The target is the DNA-protecting protein DprA from Chloroflexota, possibly one domain of it. DprA proteins are best known for protecting single-stranded DNA taken up by bacteria during natural transformation. The binder is an 86-residue helical minibinder.

Target sequence: MRDVRYWVGFNRVYGIGPAKVRALLDHFGDLETAWSAEVPELREAGLDRRAIENLLAARKTLDLDQEIDRVQQTGAQIVIWDDPAYPPLLKNLPDAPSCYTSRAS

Starting binder sequence: PSKAQKEIADLIIELAKEIKKDKNADKKKINELEEKIIKKAKEEGLNEVAELVDAIILRMFLLPNPGMVKSYVKQLKAIKKIVKSQ

The site on the target is mixed. Around N11 and R12 a helix end meets a loop holding Y14. A proline-rich stretch follows the chain from P87 through L89, L90, L93 and P94 to P97, with D95 as its acidic member. Beside it runs the strand from C99 to R103, and R70, V71 and T74 lie on a nearby helix. The binder faces this surface with its helices 3 and 4 and the loop between them.

Every structure and ranking below comes from computation; nothing here was measured at the bench. The starting binder is the first baseline, and each step changes one residue of the current baseline.

## Step 1: A78G

Problem: Binder residue A78 sits on helix 4 and has one of the smallest side chains. What happens when the mutation A78G removes it?

Solution: The predicted effect of A78G is neutral, so the baseline stays as it was. In the baseline, A78 rests against target P94. G78 only grazes P94 and L93, and K74 loses its salt bridge with D95 in the model. A methyl group is little to give up, which probably explains why the ranking hardly moves.

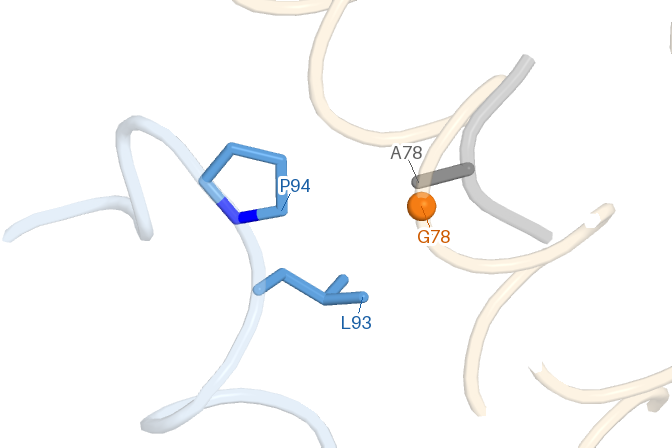
Close-up of A78G, with the old side chain in gray, the new one in orange and target residues L93 and P94 in blue. The close-ups each come from a single predicted structure, whose polar contacts are dashed; only those that persist from model to model count as bonds in the text.

## Step 2: R59K

Problem: R59 lies on helix 3 of the binder. Does the mutation R59K, which trades one positive side chain for another, help or hurt?

Solution: R59K ranks better and becomes part of the baseline. R59 hydrogen-bonds to target N11 and to the backbone of C99, and it lies against P97. K59 keeps all of these and also makes contact with N11's side. The helix backbone's own hydrogen bond to T101 survives too. Lysine probably suits the spot because it keeps the positive charge in a slimmer side chain.

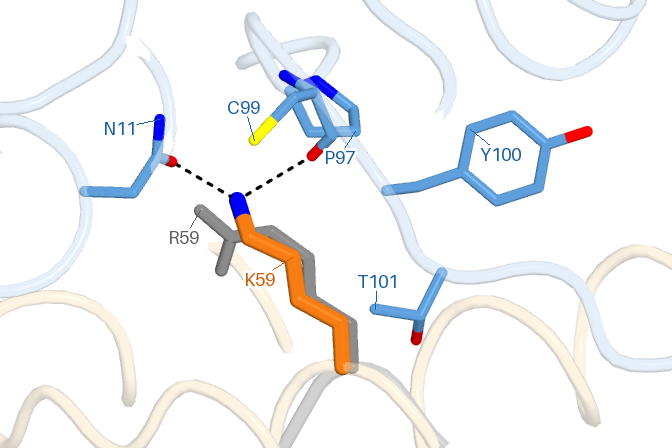
Close-up of R59K with target residues N11, P97, C99, Y100 and T101.

## Step 3: E51Q

Problem: E51 is on helix 3, at the edge of the interface. What does the mutation E51Q do, given that it removes a charge but hardly alters the size?

Solution: The predicted effect is positive, and E51Q joins the baseline. E51 makes only slight contact with target P87, whereas Q51 settles firmly against it. A likely reason is that an uncharged side chain sits more comfortably beside a nonpolar proline than a charged one does.

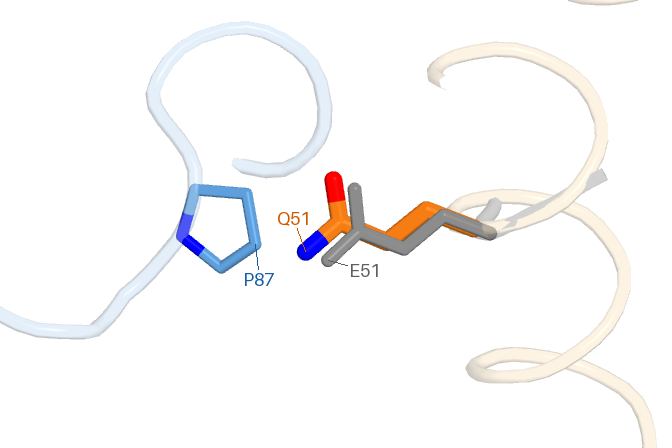
Close-up of E51Q with target residue P87.

## Step 4: I82L

Problem: I82 is near the far end of helix 4. Does the mutation I82L, which only rearranges the same carbons, matter?

Solution: It is predicted to be harmless, with no real change in rank, and the baseline is kept. I82 has a marginal contact with target L93, and L82 has no lasting contact at all. So little was at stake here that its loss plausibly costs nothing.

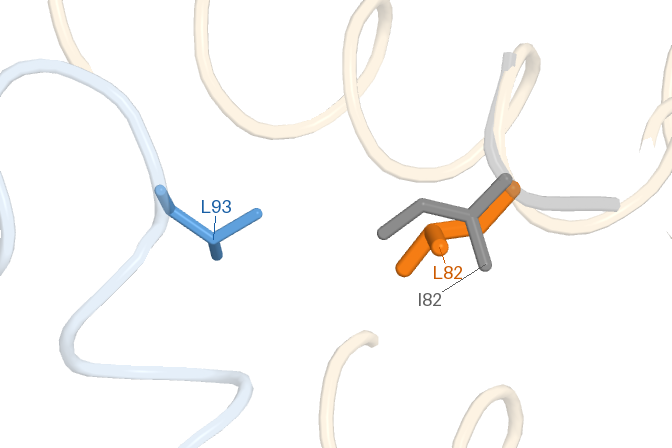
Close-up of I82L with target residue L93.

## Step 5: E34K

Problem: E34 belongs to helix 2, away from the main contact surface. What follows from the mutation E34K, which turns a negative charge into a positive one?

Solution: E34K ranks worse and is not carried forward. Neither E34 nor K34 holds a steady contact with the target, and the one change nearby, L58 touching S102, is a gain. The contacts therefore do not explain the result. The reversed charge is the obvious difference, but how it acts is left open.

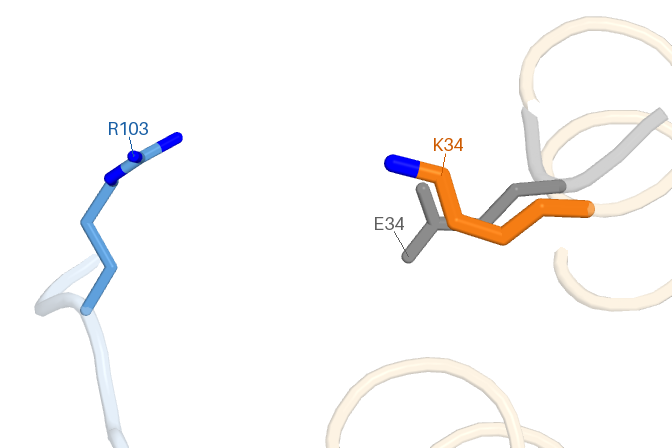
Close-up of E34K with target residue R103.

## Step 6: L52V

Problem: L52 on helix 3 faces the target's leucines. Does the mutation L52V, which shortens the side chain, weaken or strengthen the design?

Solution: L52V ranks higher than the baseline and replaces it. Both L52 and V52 lie against target L89 and L90, so the smaller side chain gives up neither partner. In the new model E48 also hydrogen-bonds to the backbone of L89, and K59 gains contact with C99. Perhaps the slimmer valine lets the helix sit better here, though the contacts alone cannot prove it.

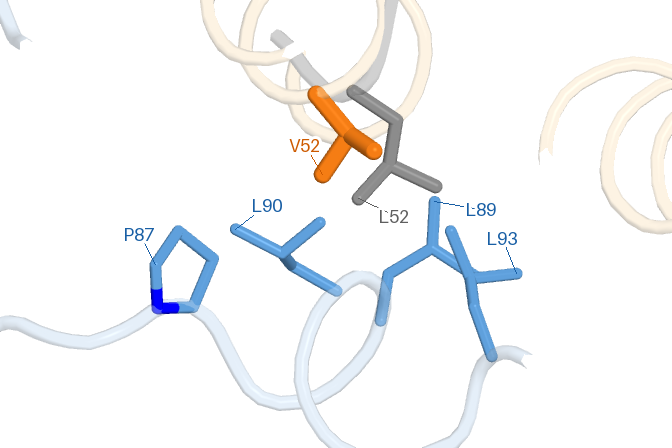
Close-up of L52V with target residues P87, L89, L90 and L93.

## Step 7: N47D

Problem: N47 is at the start of helix 3 and has no steady target contact. Does the mutation N47D, which adds a negative charge, change anything?

Solution: The ranking stays about level, and N47 is retained. D47 makes no steady contact either. Elsewhere, the binder's D54 now pairs with target R103 in a salt bridge, while L58 loses S102. These shifts bring no visible benefit together, and a residue this far from the target probably has little direct say.

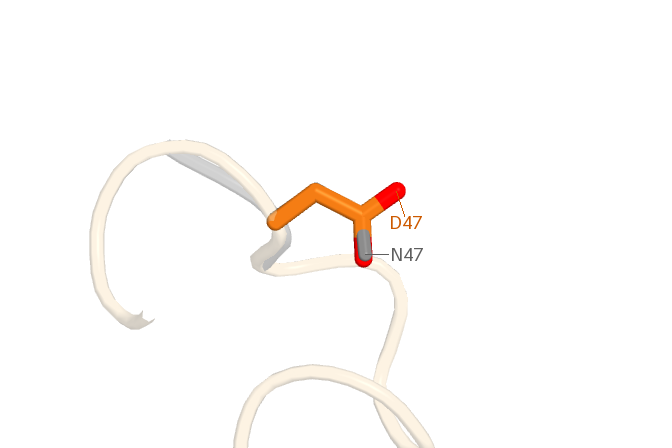
Close-up of N47D, where no target residue is close enough to be drawn.

## Step 8: I30V

Problem: I30 sits on helix 2, out of reach of the target. What does the slightly smaller side chain of the mutation I30V do?

Solution: I30V is predicted to make no real difference, so the baseline is unchanged. Position 30 touches nothing on the target before or after. V52 does pick up a contact with P87, but the ranking does not reward it. Removing one carbon from a hydrophobic side chain is a mild change, which fits the flat result.

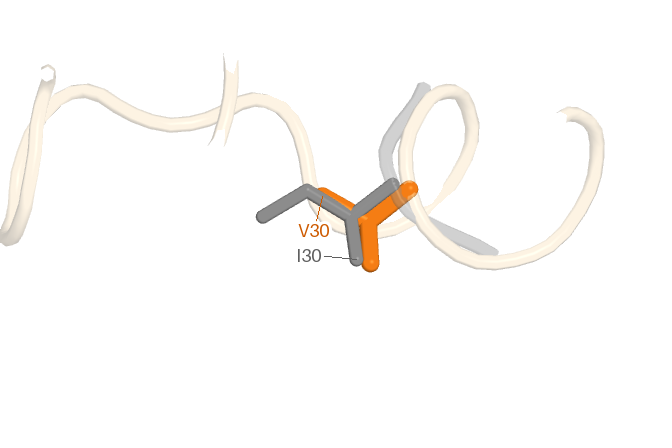
Close-up of I30V, where no target residue is close enough to be drawn.

## Step 9: L63F

Problem: L63 is in the loop between helices 3 and 4, at the heart of the interface. Does the mutation L63F, with its flat aromatic ring, improve the fit?

Solution: L63F is predicted to be strongly harmful, ranking far worse, and L63 stays. L63 touches target R12 and T101. F63 reaches more residues, namely V8, V71, I78 and T101, but K59 loses its contact with N11 and its hydrogen bond to the backbone of C99. The ring is probably too bulky for this spot.

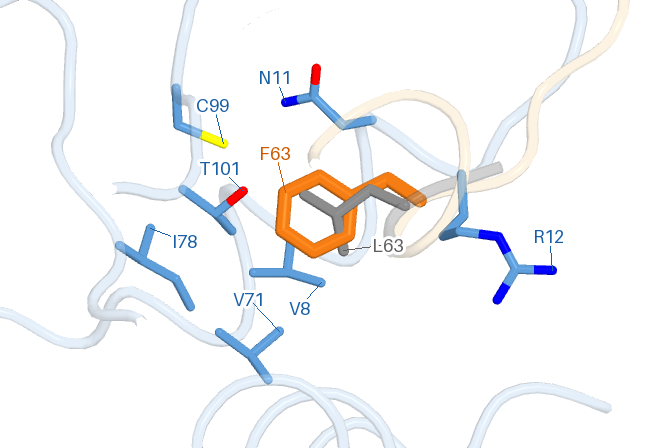
Close-up of L63F with target residues V8, N11, R12, V71, I78, C99 and T101.

## Step 10: E48Q

Problem: E48 is on helix 3, close to target L89. Can the mutation E48Q remove its charge as E51Q did at position 51?

Solution: Here the predicted effect is negative, and E48 is kept. E48 lies against L89 and its side chain hydrogen-bonds to that residue's backbone. Q48 is left with only a faint contact, and K59 loses its touch on C99. The two side chains are nearly the same size, so the lost charge is the likely cause.

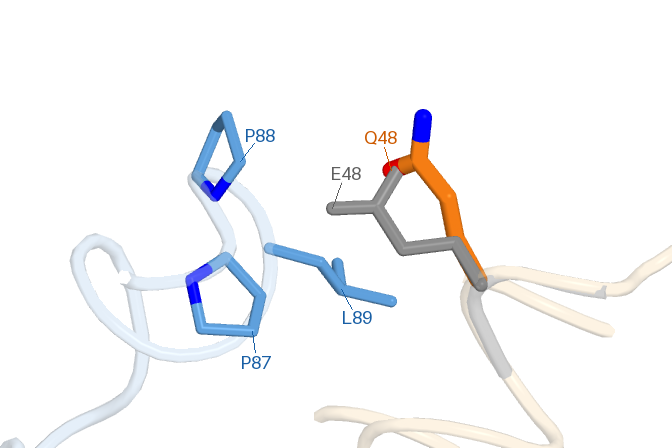
Close-up of E48Q with target residues P87, P88 and L89.

## Step 11: V49T

Problem: V49 is on helix 3, next to E48 in the chain. What does the mutation V49T do when it swaps a nonpolar side chain for a polar one of similar size?

Solution: V49T ranks on a par with the baseline, which stands. V49 and T49 both make only a light contact with target L89, and V52 gains one with P87. With so little contact at position 49 either way, its polarity probably matters little.

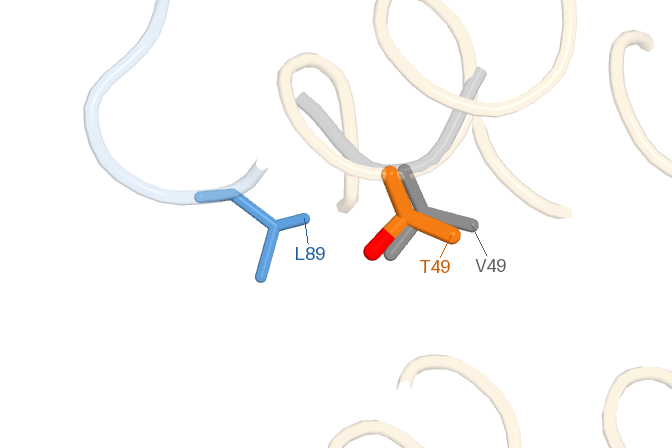
Close-up of V49T with target residue L89.

## Step 12: K74N

Problem: K74 is on helix 4, facing target P94 and D95. Can the shorter, uncharged side chain of the mutation K74N do its work?

Solution: K74N ranks lower, so K74 remains. K74 lies along P94 and forms a salt bridge with D95. N74 keeps just a trace of the P94 contact and loses the salt bridge. Asparagine is both shorter and neutral, and either property could contribute to the loss.

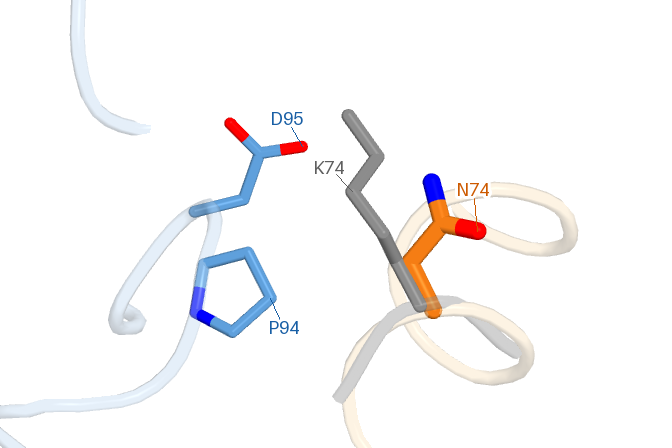
Close-up of K74N with target residues P94 and D95.

## Step 13: L63W

Problem: Position 63, in the loop, comes up again. What does the mutation L63W do with the largest side chain of all?

Solution: L63W ranks far worse than the baseline and is dropped. L63 meets only R12 and T101, while W63 touches eight target residues, among them V8, N11, V71 and Y100. Yet K59 again loses N11 and the backbone of C99. More contact is clearly not the same as a better predicted interface, and excess bulk is the likely fault.

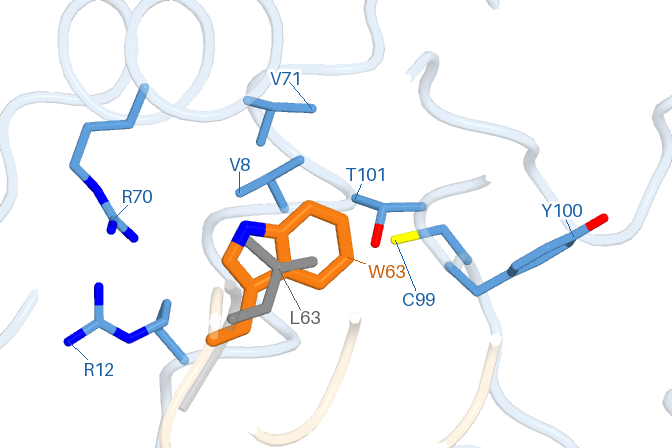
Close-up of L63W with target residues V8, R12, R70, V71, C99, Y100 and T101.

## Step 14: L62V

Problem: L62 is at the end of helix 3. Does the mutation L62V, a leucine-to-valine change like L52V, work here as well?

Solution: It does not: L62V is predicted to be harmful, and L62 stays. The backbone hydrogen bond from position 62 to target R70 is unaffected, as is contact with V71. The side chain, however, exchanges T101 for T74, and K59 loses C99. D54 gains a salt bridge with R103, but that does not rescue the ranking. The smaller valine probably fills this spot less well.

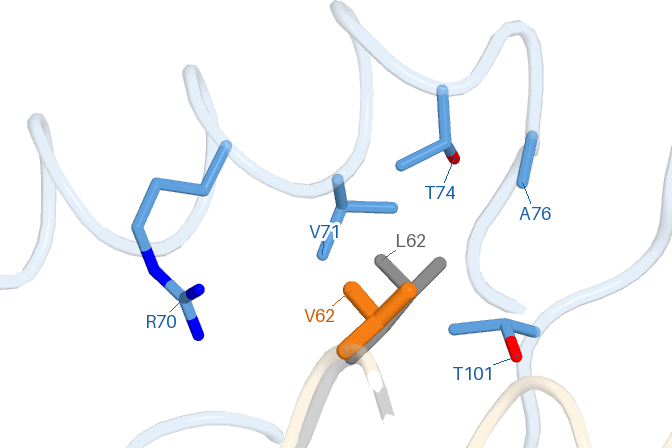
Close-up of L62V with target residues R70, V71, T74, A76 and T101.

## Step 15: I37V

Problem: I37 is on helix 2 and has no steady target contact. Can the mutation I37V matter from there?

Solution: I37V ranks better, and it enters the baseline. Position 37 itself still touches nothing on the target. Elsewhere V52 reaches P87, and D54 forms a salt bridge with R103. Each of those gains also appeared separately, with I30V and N47D, without improving the rank, so the contacts do not fully explain this result.

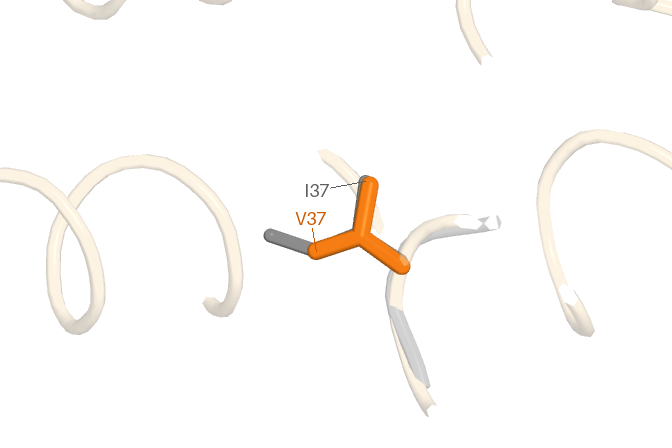
Close-up of I37V, where no target residue is close enough to be drawn.

## Step 16: L63Y

Problem: What does the mutation L63Y do at the loop position, adding a ring that also carries a polar hydroxyl?

Solution: The predicted effect is strongly negative, and L63 is kept. Y63 hydrogen-bonds to target T101 and touches V8, C99 and Y100, but it gives up R12. K59 loses both its side chain's hydrogen bond to the backbone of C99 and its own backbone's bond to T101. A polar group does not offset what seems to be the same problem of bulk.

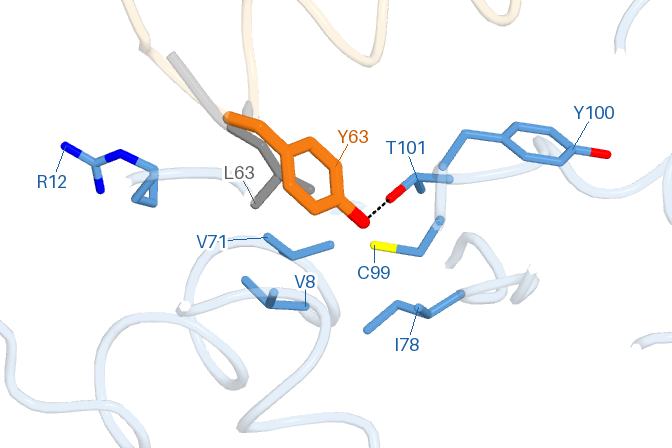
Close-up of L63Y with target residues V8, R12, V71, I78, C99, Y100 and T101.

## Step 17: E48T

Problem: Position 48 loses ground when its charge is removed. What if the mutation E48T also makes the side chain shorter?

Solution: E48T ranks far worse, and E48 is retained. E48 contacts target L89 and hydrogen-bonds to its backbone. For T48 the prediction does not settle on a reliable placement of the binder, so there are no new contacts to read. Threonine lacks both the charge and the length of glutamate, which may be why it fares so poorly.

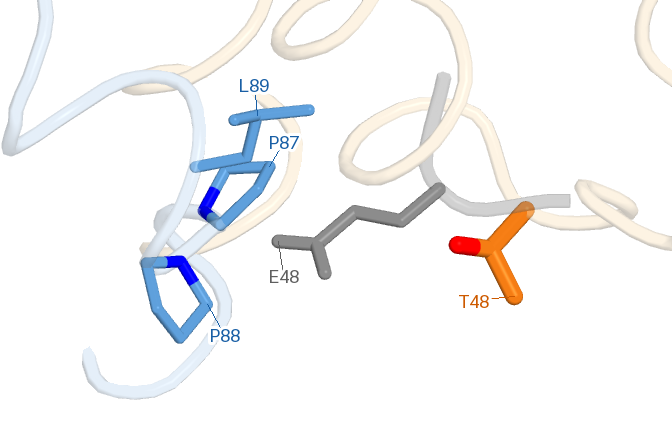
Close-up of E48T, laid onto the earlier design's pose, with target residues P87, P88 and L89.

## Step 18: K74N

Problem: The baseline now includes I37V, and K74 no longer shows a salt bridge with D95. Does the mutation K74N fare differently in this setting?

Solution: K74N again ranks worse, and K74 stays. K74 lies against target P94, while N74 hardly reaches it. Since the salt bridge is already absent from this baseline, its loss cannot be the whole story. The shorter side chain's weaker hold on P94 is a plausible part of it.

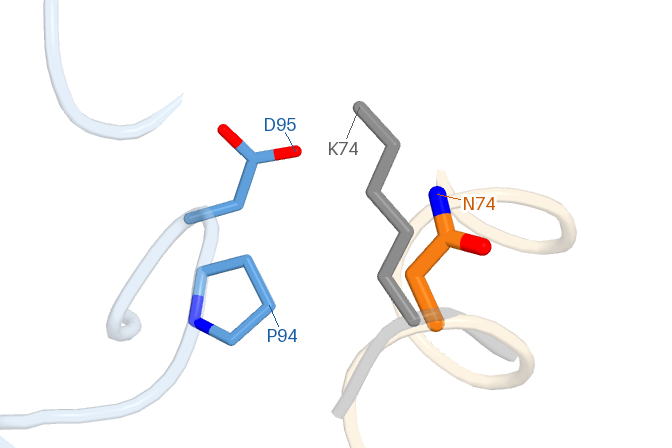
Close-up of K74N with target residues P94 and D95.

## The best design and what the target wants

The best design overall is the baseline after I37V. It carries R59K, E51Q, L52V and I37V, and is predicted to rank far better than the starting binder.

Best binder sequence: PSKAQKEIADLIIELAKEIKKDKNADKKKINELEEKVIKKAKEEGLNEVAQVVDAIILKMFLLPNPGMVKSYVKQLKAIKKIVKSQ

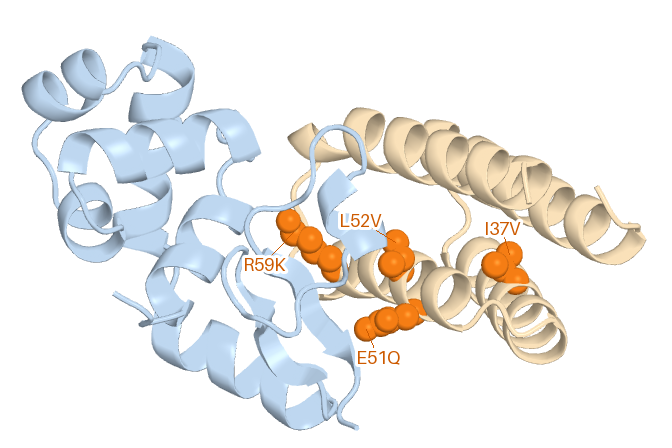
The whole final complex, with the target in pale blue, the binder in pale orange and the side chains that differ from the start as orange spheres.

On helix 3, the predictions favor an acid at position 48, where glutamate bonds to the backbone of target L89; glutamine is worse and threonine far worse. Three residues along, uncharged glutamine is preferred beside P87. So removing a charge helps at one position and hurts at the other. Position 52 favors valine against L89 and L90, while position 62 favors leucine near V71 and T101. Position 59 wants a positive side chain that can reach N11 and the backbone of C99, with lysine ahead of arginine.

In the loop, position 63 wants leucine. Phenylalanine, tryptophan and tyrosine all rank far worse, despite touching other parts of the target, and each costs K59 its bond to the backbone of C99. Avoid aromatic bulk there. On helix 4, position 74 favors lysine, long enough to lie along P94, over asparagine.

Other contacts persist in the best design but were never tested by mutation: D54 with R103, A55 with Y100, N65 with the backbone of N11 and V13, S71 with D95, and Q75 with the backbone of P94 and D95. They are reasonable to keep, though their importance is unproven.

Positions 30, 47, 49, 78 and 82 tolerate the single changes tried. Away from the interface, valine at 37 is favored and lysine at 34 is not, for reasons the contacts leave unclear. The broader lesson is to judge a mutation by whether it preserves its neighbors' contacts, not by how many new ones it makes.